Interviewer: What chemical problem does this site pose?

Designer: The target, flagellar protein FliT from Nitrospira, presents helices whose hydrophobic side chains lie among aspartates and arginines. A binder has to cover the greasy surface while leaving those charges with partners or water. The structures are models, and computation rather than measurement decides whether a substitution helps, harms or leaves binding alone.

Interviewer: The target sequence is: MNSTGANAQEDILRLTQTAAEAAALGQWDAVAQCYDERGALLATMQTPVQKASHLLKLDEQIRDRVRTVHAVLATLLGEAAATRQRLQGLHQRLGGQPSTVVTVSMKA

The starting minibinder, our first baseline, is: DEDDEDDEEEEEEEFEELIKNSKQLLAMILIIILLFKIRKLKKAGKVSNESDKIVKVVELVFGGGDPDIEELIEVLEALDEILEKAEA

The predicted pose of the binder on its target:
Amino acid sequence: MNSTGANAQEDILRLTQTAAEAAALGQWDAVAQCYDERGALLATMQTPVQKASHLLKLDEQIRDRVRTVHAVLATLLGEAAATRQRLQGLHQRLGGQPSTVVTVSMKA
Amino acid sequence: DEDDEDDEEEEEEEFEELIKNSKQLLAMILIIILLFKIRKLKKAGKVSNESDKIVKVVELVFGGGDPDIEELIEVLEALDEILEKAEA
Repeated sequence: MNSTGANAQEDILRLTQTAAEAAALGQWDAVAQCYDERGALLATMQTPVQKASHLLKLDEQIRDRVRTVHAVLATLLGEAAATRQRLQGLHQRLGGQPSTVVTVSMKA
Repeated sequence: DEDDEDDEEEEEEEFEELIKNSKQLLAMILIIILLFKIRKLKKAGKVSNESDKIVKVVELVFGGGDPDIEELIEVLEALDEILEKAEA
């Protein structure tokens, strides 16, 4: 209870800066923890956060990096789906595709 | 005229945006962590009888929805258990 208000504002700034540093290093578990902790602190505050526009700028930098990583990962995972569709087309040309047999062959 | 009121409104809007950003970014980051875990499972090639959990994660990735953070955490924990078994 003692200096919780002053510590909360300082912690929110520190957590956001730590998140930006972690994102630059690709330490996504650390970034998630920072935002979870920041969210909990913000929920306890009823007063405006000082330097909010600076924090919002850091948020946007992290968001841009996350969007880039997401796009790369989605593309890599989509390549597996595209390969599966090409195999289905080959089965169709080779003599009629069994309509129910194309399964997820990644099962062992 | 309304300069002081406008300044207070902007501070409140920025504060509310920080709250929204915390939730939005947490969810977005959990999704990319999920994608990394799925890719690790595919590289390991040891998909067990828990493929239904993998399908749910793929639906989160390609479904375009904003899944609940609690659901994301539960799926991440399940994937970590699968990864531990795959690495054994």

What happens with I33G?

Designer: I33, in the binder's first helix, rests against target W28 and D29. Predicted affinity is about unchanged. Glycine gives up those contacts, while binder M28 reaches target H70 and binder R39 reaches target L77, perhaps compensating. The baseline keeps I33.

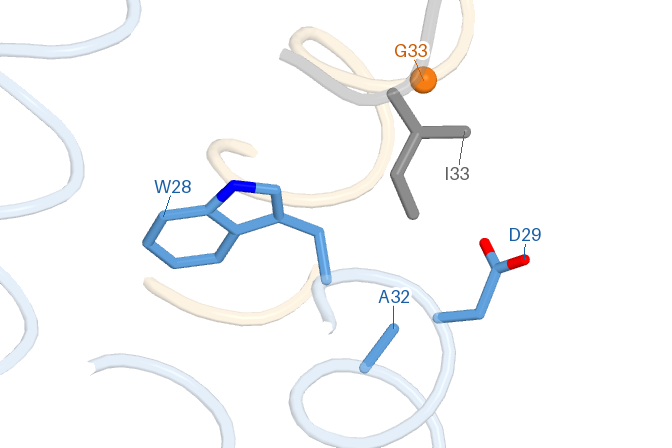
I33G beside target W28, D29 and A32, with the old side chain gray, the new one orange and target residues blue. Only one of the repeated predictions is pictured each time, with dashes for its possible hydrogen bonds; the text counts only contacts that most of the models share.

Interviewer: And K42F, farther along that helix?

Designer: K42 only grazes target L77 and A80. The substitution is computed to be neutral and is not kept. Phenylalanine settles against both and target R84, so added contact alone need not help.

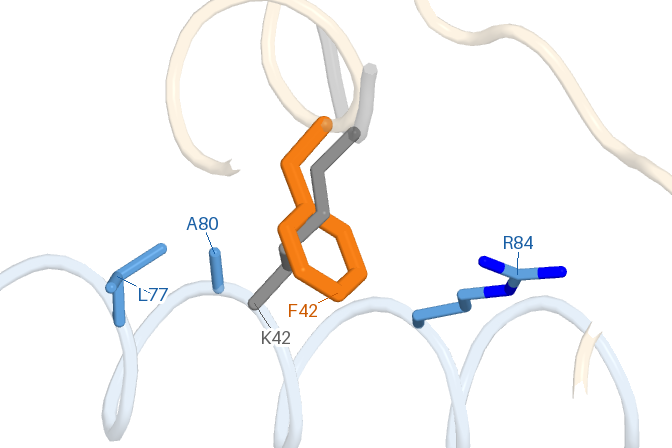
K42F near target L77, A80 and R84, with the old binder overlaid on the new pose.

Interviewer: What about E17R+L26Y?

Designer: In the first helix, E17 meets target L56, and L26 meets target A32 and D36. Predicted affinity holds steady, so the baseline stays. Both replacements keep the same partners, which suggests room for larger side chains.

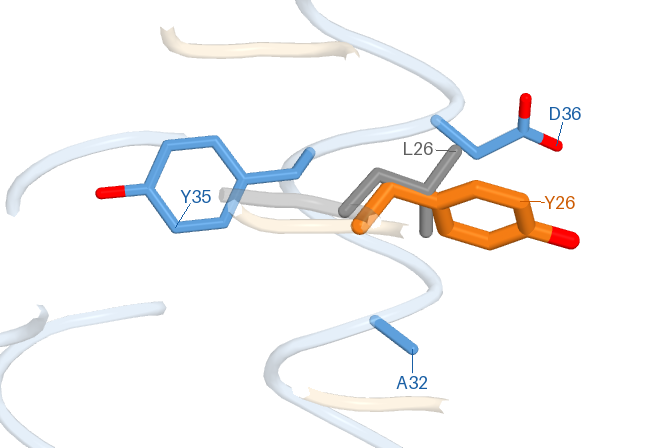
L26Y with target A32, Y35 and D36.

Interviewer: How does E11L+V61E fare?

Designer: E11 lies against P48 in a target loop, while V61, in the binder's second helix, has no stable target contact. The variant is computed to be neutral and is set aside. Leucine still meets P48 and the new glutamate stays off the target, leaving the interface much as before.

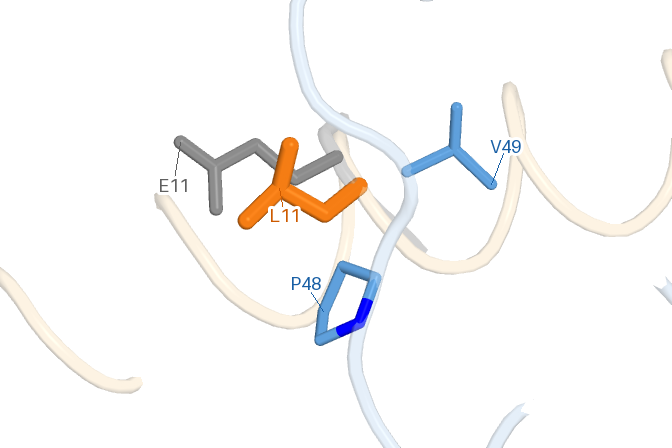
E11L beside target P48 and V49.

Interviewer: What does N21K+F36P do?

Designer: Binder N21 hydrogen-bonds to target D59 and R63, and binder F36 covers target V69 and L73. Predicted affinity decreases. Lysine loses those hydrogen bonds, and proline retains only L73. Proline may also strain the first helix, so either substitution could be responsible.

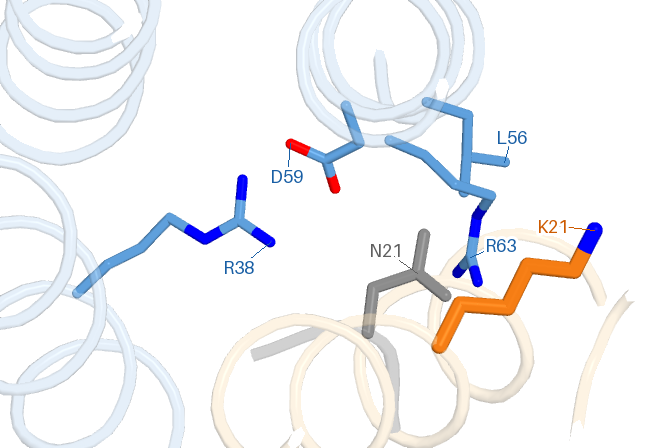
N21K among target R38, L56, D59 and R63.

Interviewer: And I19D+G65P?

Designer: I19, in the first helix, leans on target L42, while G65 sits in a binder loop with no lasting target contact. Predicted affinity increases, and this variant becomes the baseline. Aspartate only brushes L42, and proline just reaches target R67, so the contacts explain little. Proline might stiffen the loop, but neither substitution is tested alone.

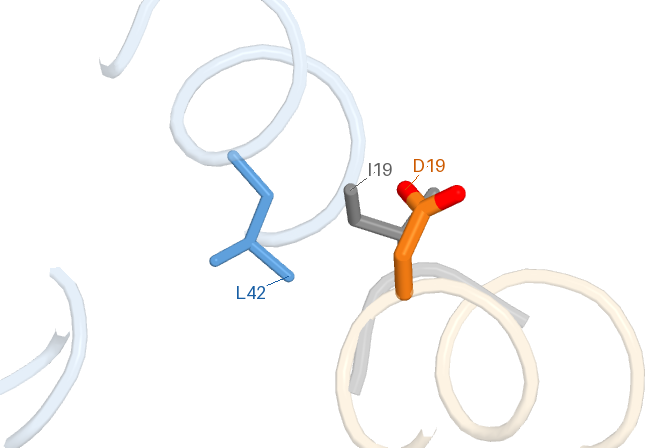
I19D next to target L42.

Interviewer: What comes of E8D+L26K?

Designer: Binder E8 makes no steady target contact, whereas L26 lies across target A32 and D36. The pair is computed to be unfavorable. D8 stays off the target. Lysine forms a salt bridge with D36, but both it and binder I29 lose A32. The charge pair may not repay the lost nonpolar packing.

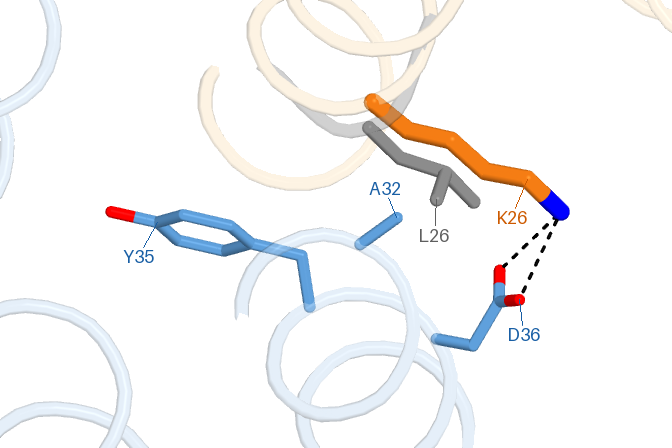
L26K with target A32, Y35 and D36.

Interviewer: How about S22A+F62N?

Designer: S22, in the first helix, hydrogen-bonds to target R38. F62, in the second, rests on target H70 and has a backbone hydrogen bond with target R67. Predicted affinity decreases sharply. Both bonds disappear, with alanine merely skimming target Y35 and R38, and asparagine skimming H70. Losing the hydroxyl and losing the ring probably both contribute.

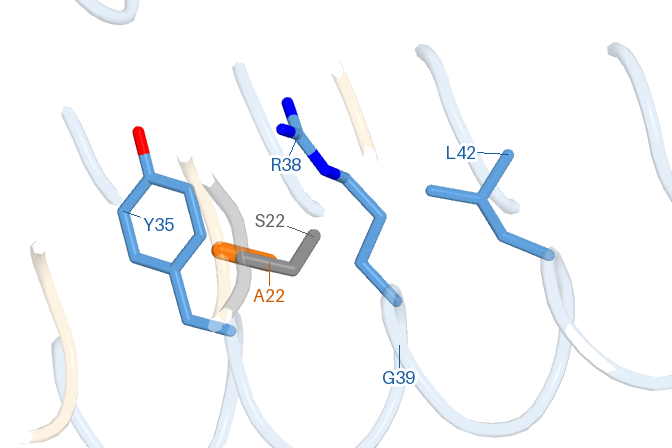
S22A near target Y35, R38, G39 and L42.

Interviewer: And D80E?

Designer: D80 sits in the binder's third helix, without a regular target partner. Predicted affinity is essentially the same, and D80 stays. Glutamate preserves the charge and likewise finds no partner.

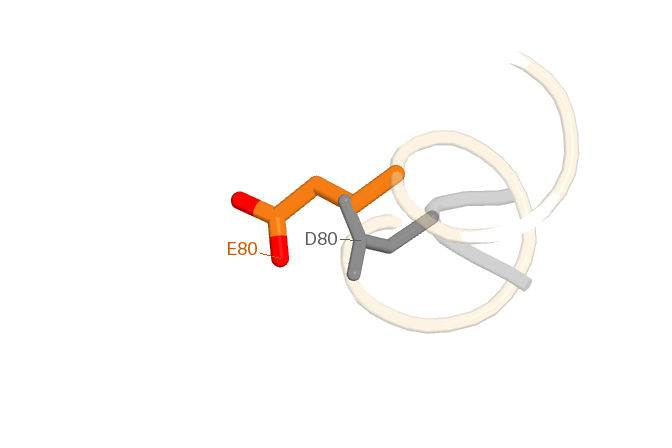
D80E, with no target residue close enough to draw.

Interviewer: What happens with E14H+D19N?

Designer: In the first helix, E14 touches target A52 and L56, and D19 brushes target L42. The variant is expected to be a weaker binder. Histidine adds target S53 and asparagine sits more firmly on L42, but the pose shifts, parting binder V58 from target A74 and binder F62 from target H70. The local gains may come at the second helix's expense.

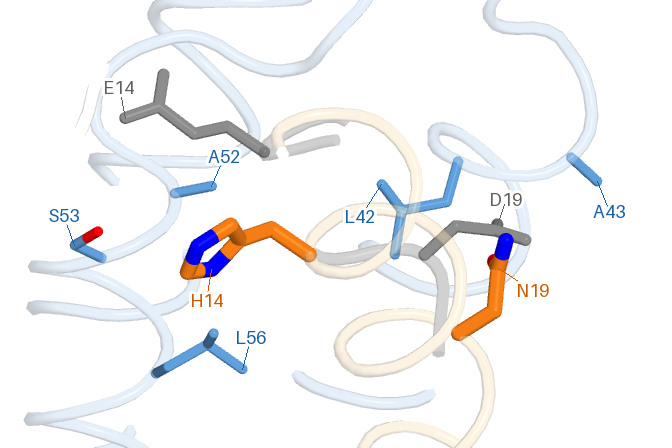
E14H+D19N with target L42, A43, A52, S53 and L56.

Interviewer: What about N21Y by itself?

Designer: N21 bridges target D59 and R63 through hydrogen bonds. The substitution is computed to be strongly unfavorable. Tyrosine lies against target L56, D59 and R63 but bonds only to R63, and binder Q24 loses its own bond to that arginine. Together with the lysine variant, this suggests the site suits a compact amide that both donates and accepts hydrogen bonds.

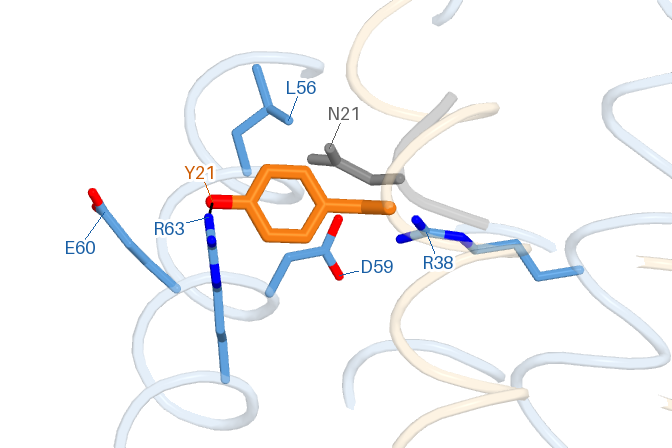
N21Y among target R38, L56, D59, E60 and R63.

Interviewer: And F15L+L25V?

Designer: Along the first helix, F15 covers target L42 and V49, and L25 fits against target Y35, D59 and R63. Predicted affinity decreases. The new leucine scarcely reaches its partners, and valine retains only Y35. Both seem too short for their spaces, though their effects cannot be separated.

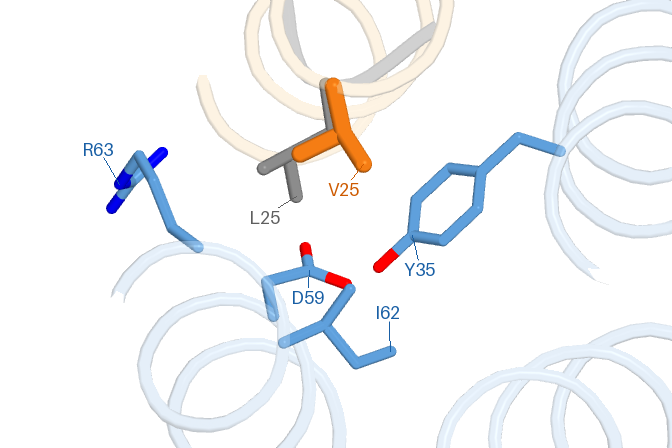
L25V with target Y35, D59, I62 and R63.

Interviewer: How does L18Y+V55L turn out?

Designer: Binder L18 nestles among target V49, A52, L55 and L56, with a backbone hydrogen bond to target R38. V55, in the second helix, meets target L77 and G78. The variant is expected to be a much weaker binder. The pose shifts: tyrosine bonds to R38 and trades V49 and A52 for target L42, the new leucine meets target R86, and binder N21 loses its bond to target D59. Tyrosine may be too bulky and polar here, although V55L could share the blame.

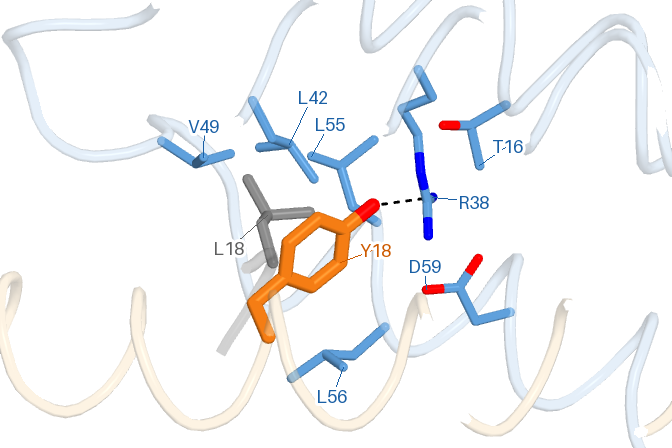
L18Y among target T16, R38, L42, V49, L55, L56 and D59.

Interviewer: What of N49T+F62H, both in the second helix?

Designer: N49 has no stable target contact, while F62 engages target R67 and H70. The pair is computed to be unfavorable. Threonine finds no partner, and histidine loses both of phenylalanine's, only grazing target A74. As with asparagine, a smaller, more polar side chain seems a poor replacement for the phenyl ring.

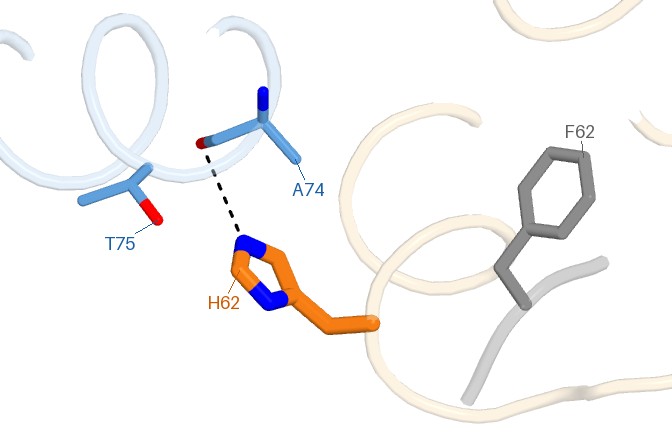
F62H near target A74 and T75, with the old binder overlaid on the new pose.

Interviewer: And V58S?

Designer: V58, also in the second helix, rests on target A74. The substitution is computed to be favorable and joins the baseline. Serine sits against target H70 and hydrogen-bonds to it. Binder E59 now reaches H70 too, binder V55 picks up A74, and binder M28 meets target R63. A small hydroxyl plausibly suits the histidine's ring nitrogens while letting its neighbors settle closer.

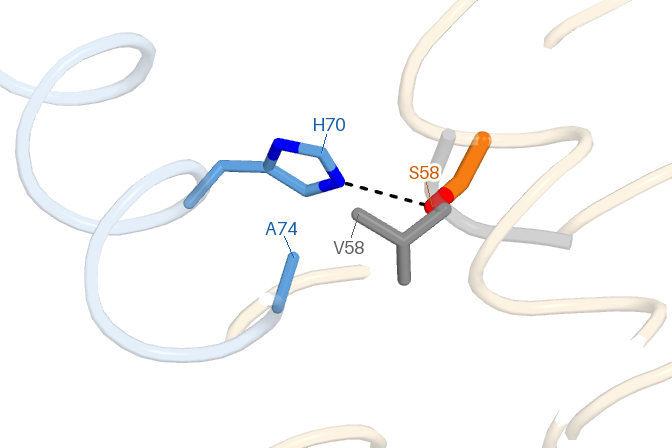
V58S beside target H70 and A74.

Interviewer: What does L26K do alone on this baseline?

Designer: L26 still spans target A32 and D36. Predicted affinity decreases. Lysine again makes the salt bridge to D36 and abandons A32, this time with no companion substitution. Since tyrosine keeps both contacts in a neutral variant, covering A32 appears more valuable than pairing charges.

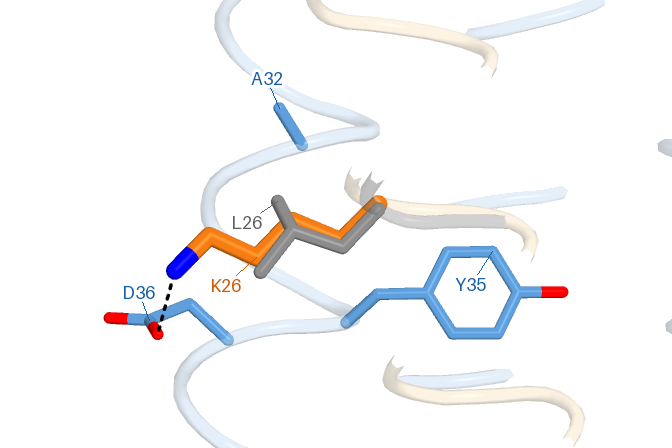
L26K beside target A32, Y35 and D36.

Interviewer: How about I29L?

Designer: I29, in the first helix, is surrounded by target W28, V31, A32, Y35 and V66. Predicted affinity decreases greatly. The binder adopts a different pose, with leucine touching only target Y35 and D36. The two side chains are isomers, so this pocket probably depends on isoleucine's branching close to the backbone.

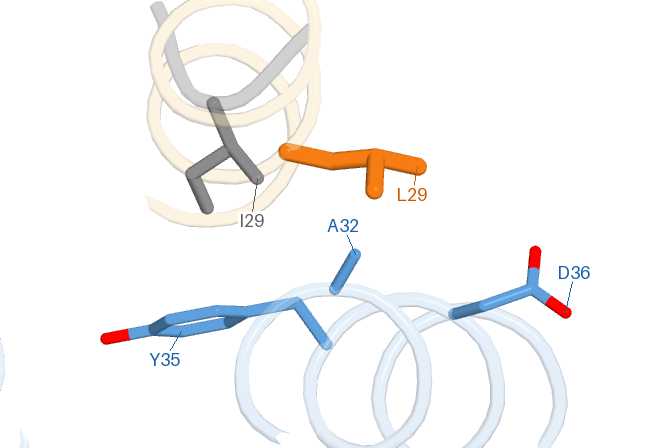
I29L near target A32, Y35 and D36, with the old binder overlaid on the new pose.

Interviewer: And E14L+E59V?

Designer: Binder E14 now touches target A52, and binder E59 touches target H70 and A74. The variant is computed to be neutral and is not adopted. Leucine keeps A52 and valine keeps only H70, suggesting that neither negative charge is essential.

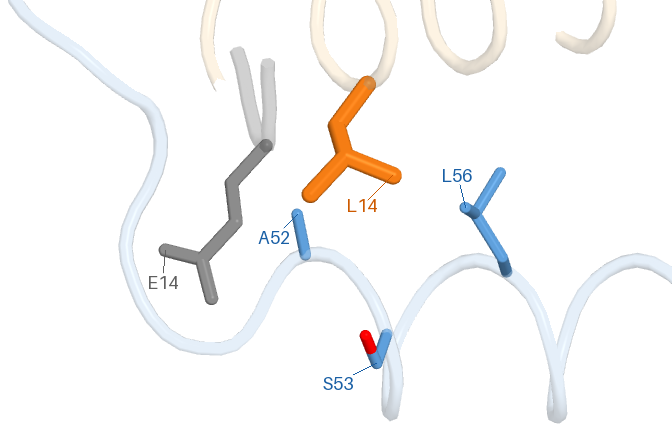
E14L with target A52, S53 and L56.

Interviewer: What happens with P65D?

Designer: In this baseline, loop residue P65 has a backbone hydrogen bond with target R67. Predicted affinity hardly moves, and proline stays. Aspartate preserves the bond, presumably because it needs no particular side chain. That also casts doubt on proline's rigidity as the source of the earlier gain.

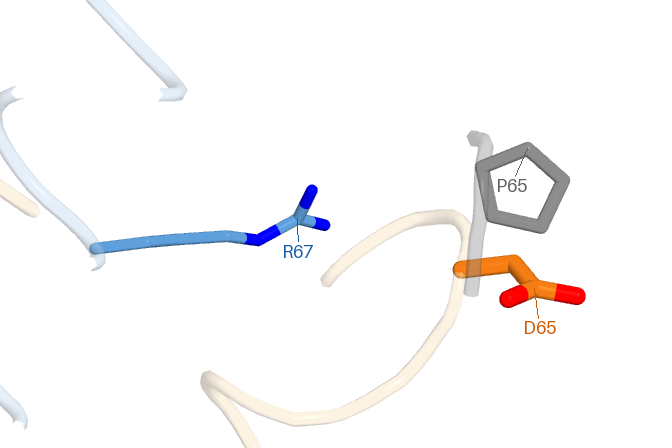
P65D next to target R67.

Interviewer: Which design is best overall?

Designer: The one carrying I19D+V58S+G65P. It is expected to be a far stronger binder than the start, and its interface is predicted with confidence.

Its sequence is: DEDDEDDEEEEEEEFEELDKNSKQLLAMILIIILLFKIRKLKKAGKVSNESDKIVKVSELVFGGPDPDIEELIEVLEALDEILEKAEA

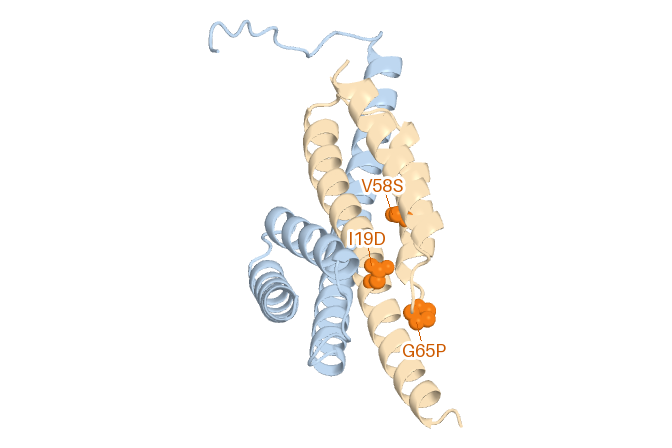
The final complex, with the target pale blue, the binder pale orange and side chains that differ from the start as orange spheres.

Interviewer: So what does this target want from a binder?

Designer: The predictions favor a long helix with closely fitted hydrophobic side chains. Binder I29, in the pocket by target W28 and Y35, is the clearest case, and L26 should keep covering target A32. Paired substitutions suggest keeping binder F15, L18, L25 and F36 as well.

At the target's polar groups, the models favor compact hydrogen-bonding partners: binder N21 for target D59 and R63, binder S58 for target H70, and probably binder S22 for target R38. Binder F62 also seems worth retaining beside H70, while binder positions 11, 17, 33, 42 and 65 tolerate the replacements tried on the way, or in the last case both proline and aspartate.

The predictions argue against bulk at binder position 21, altered branching at 29, smaller polar residues at 62, and trading nonpolar packing at 26 for a salt bridge.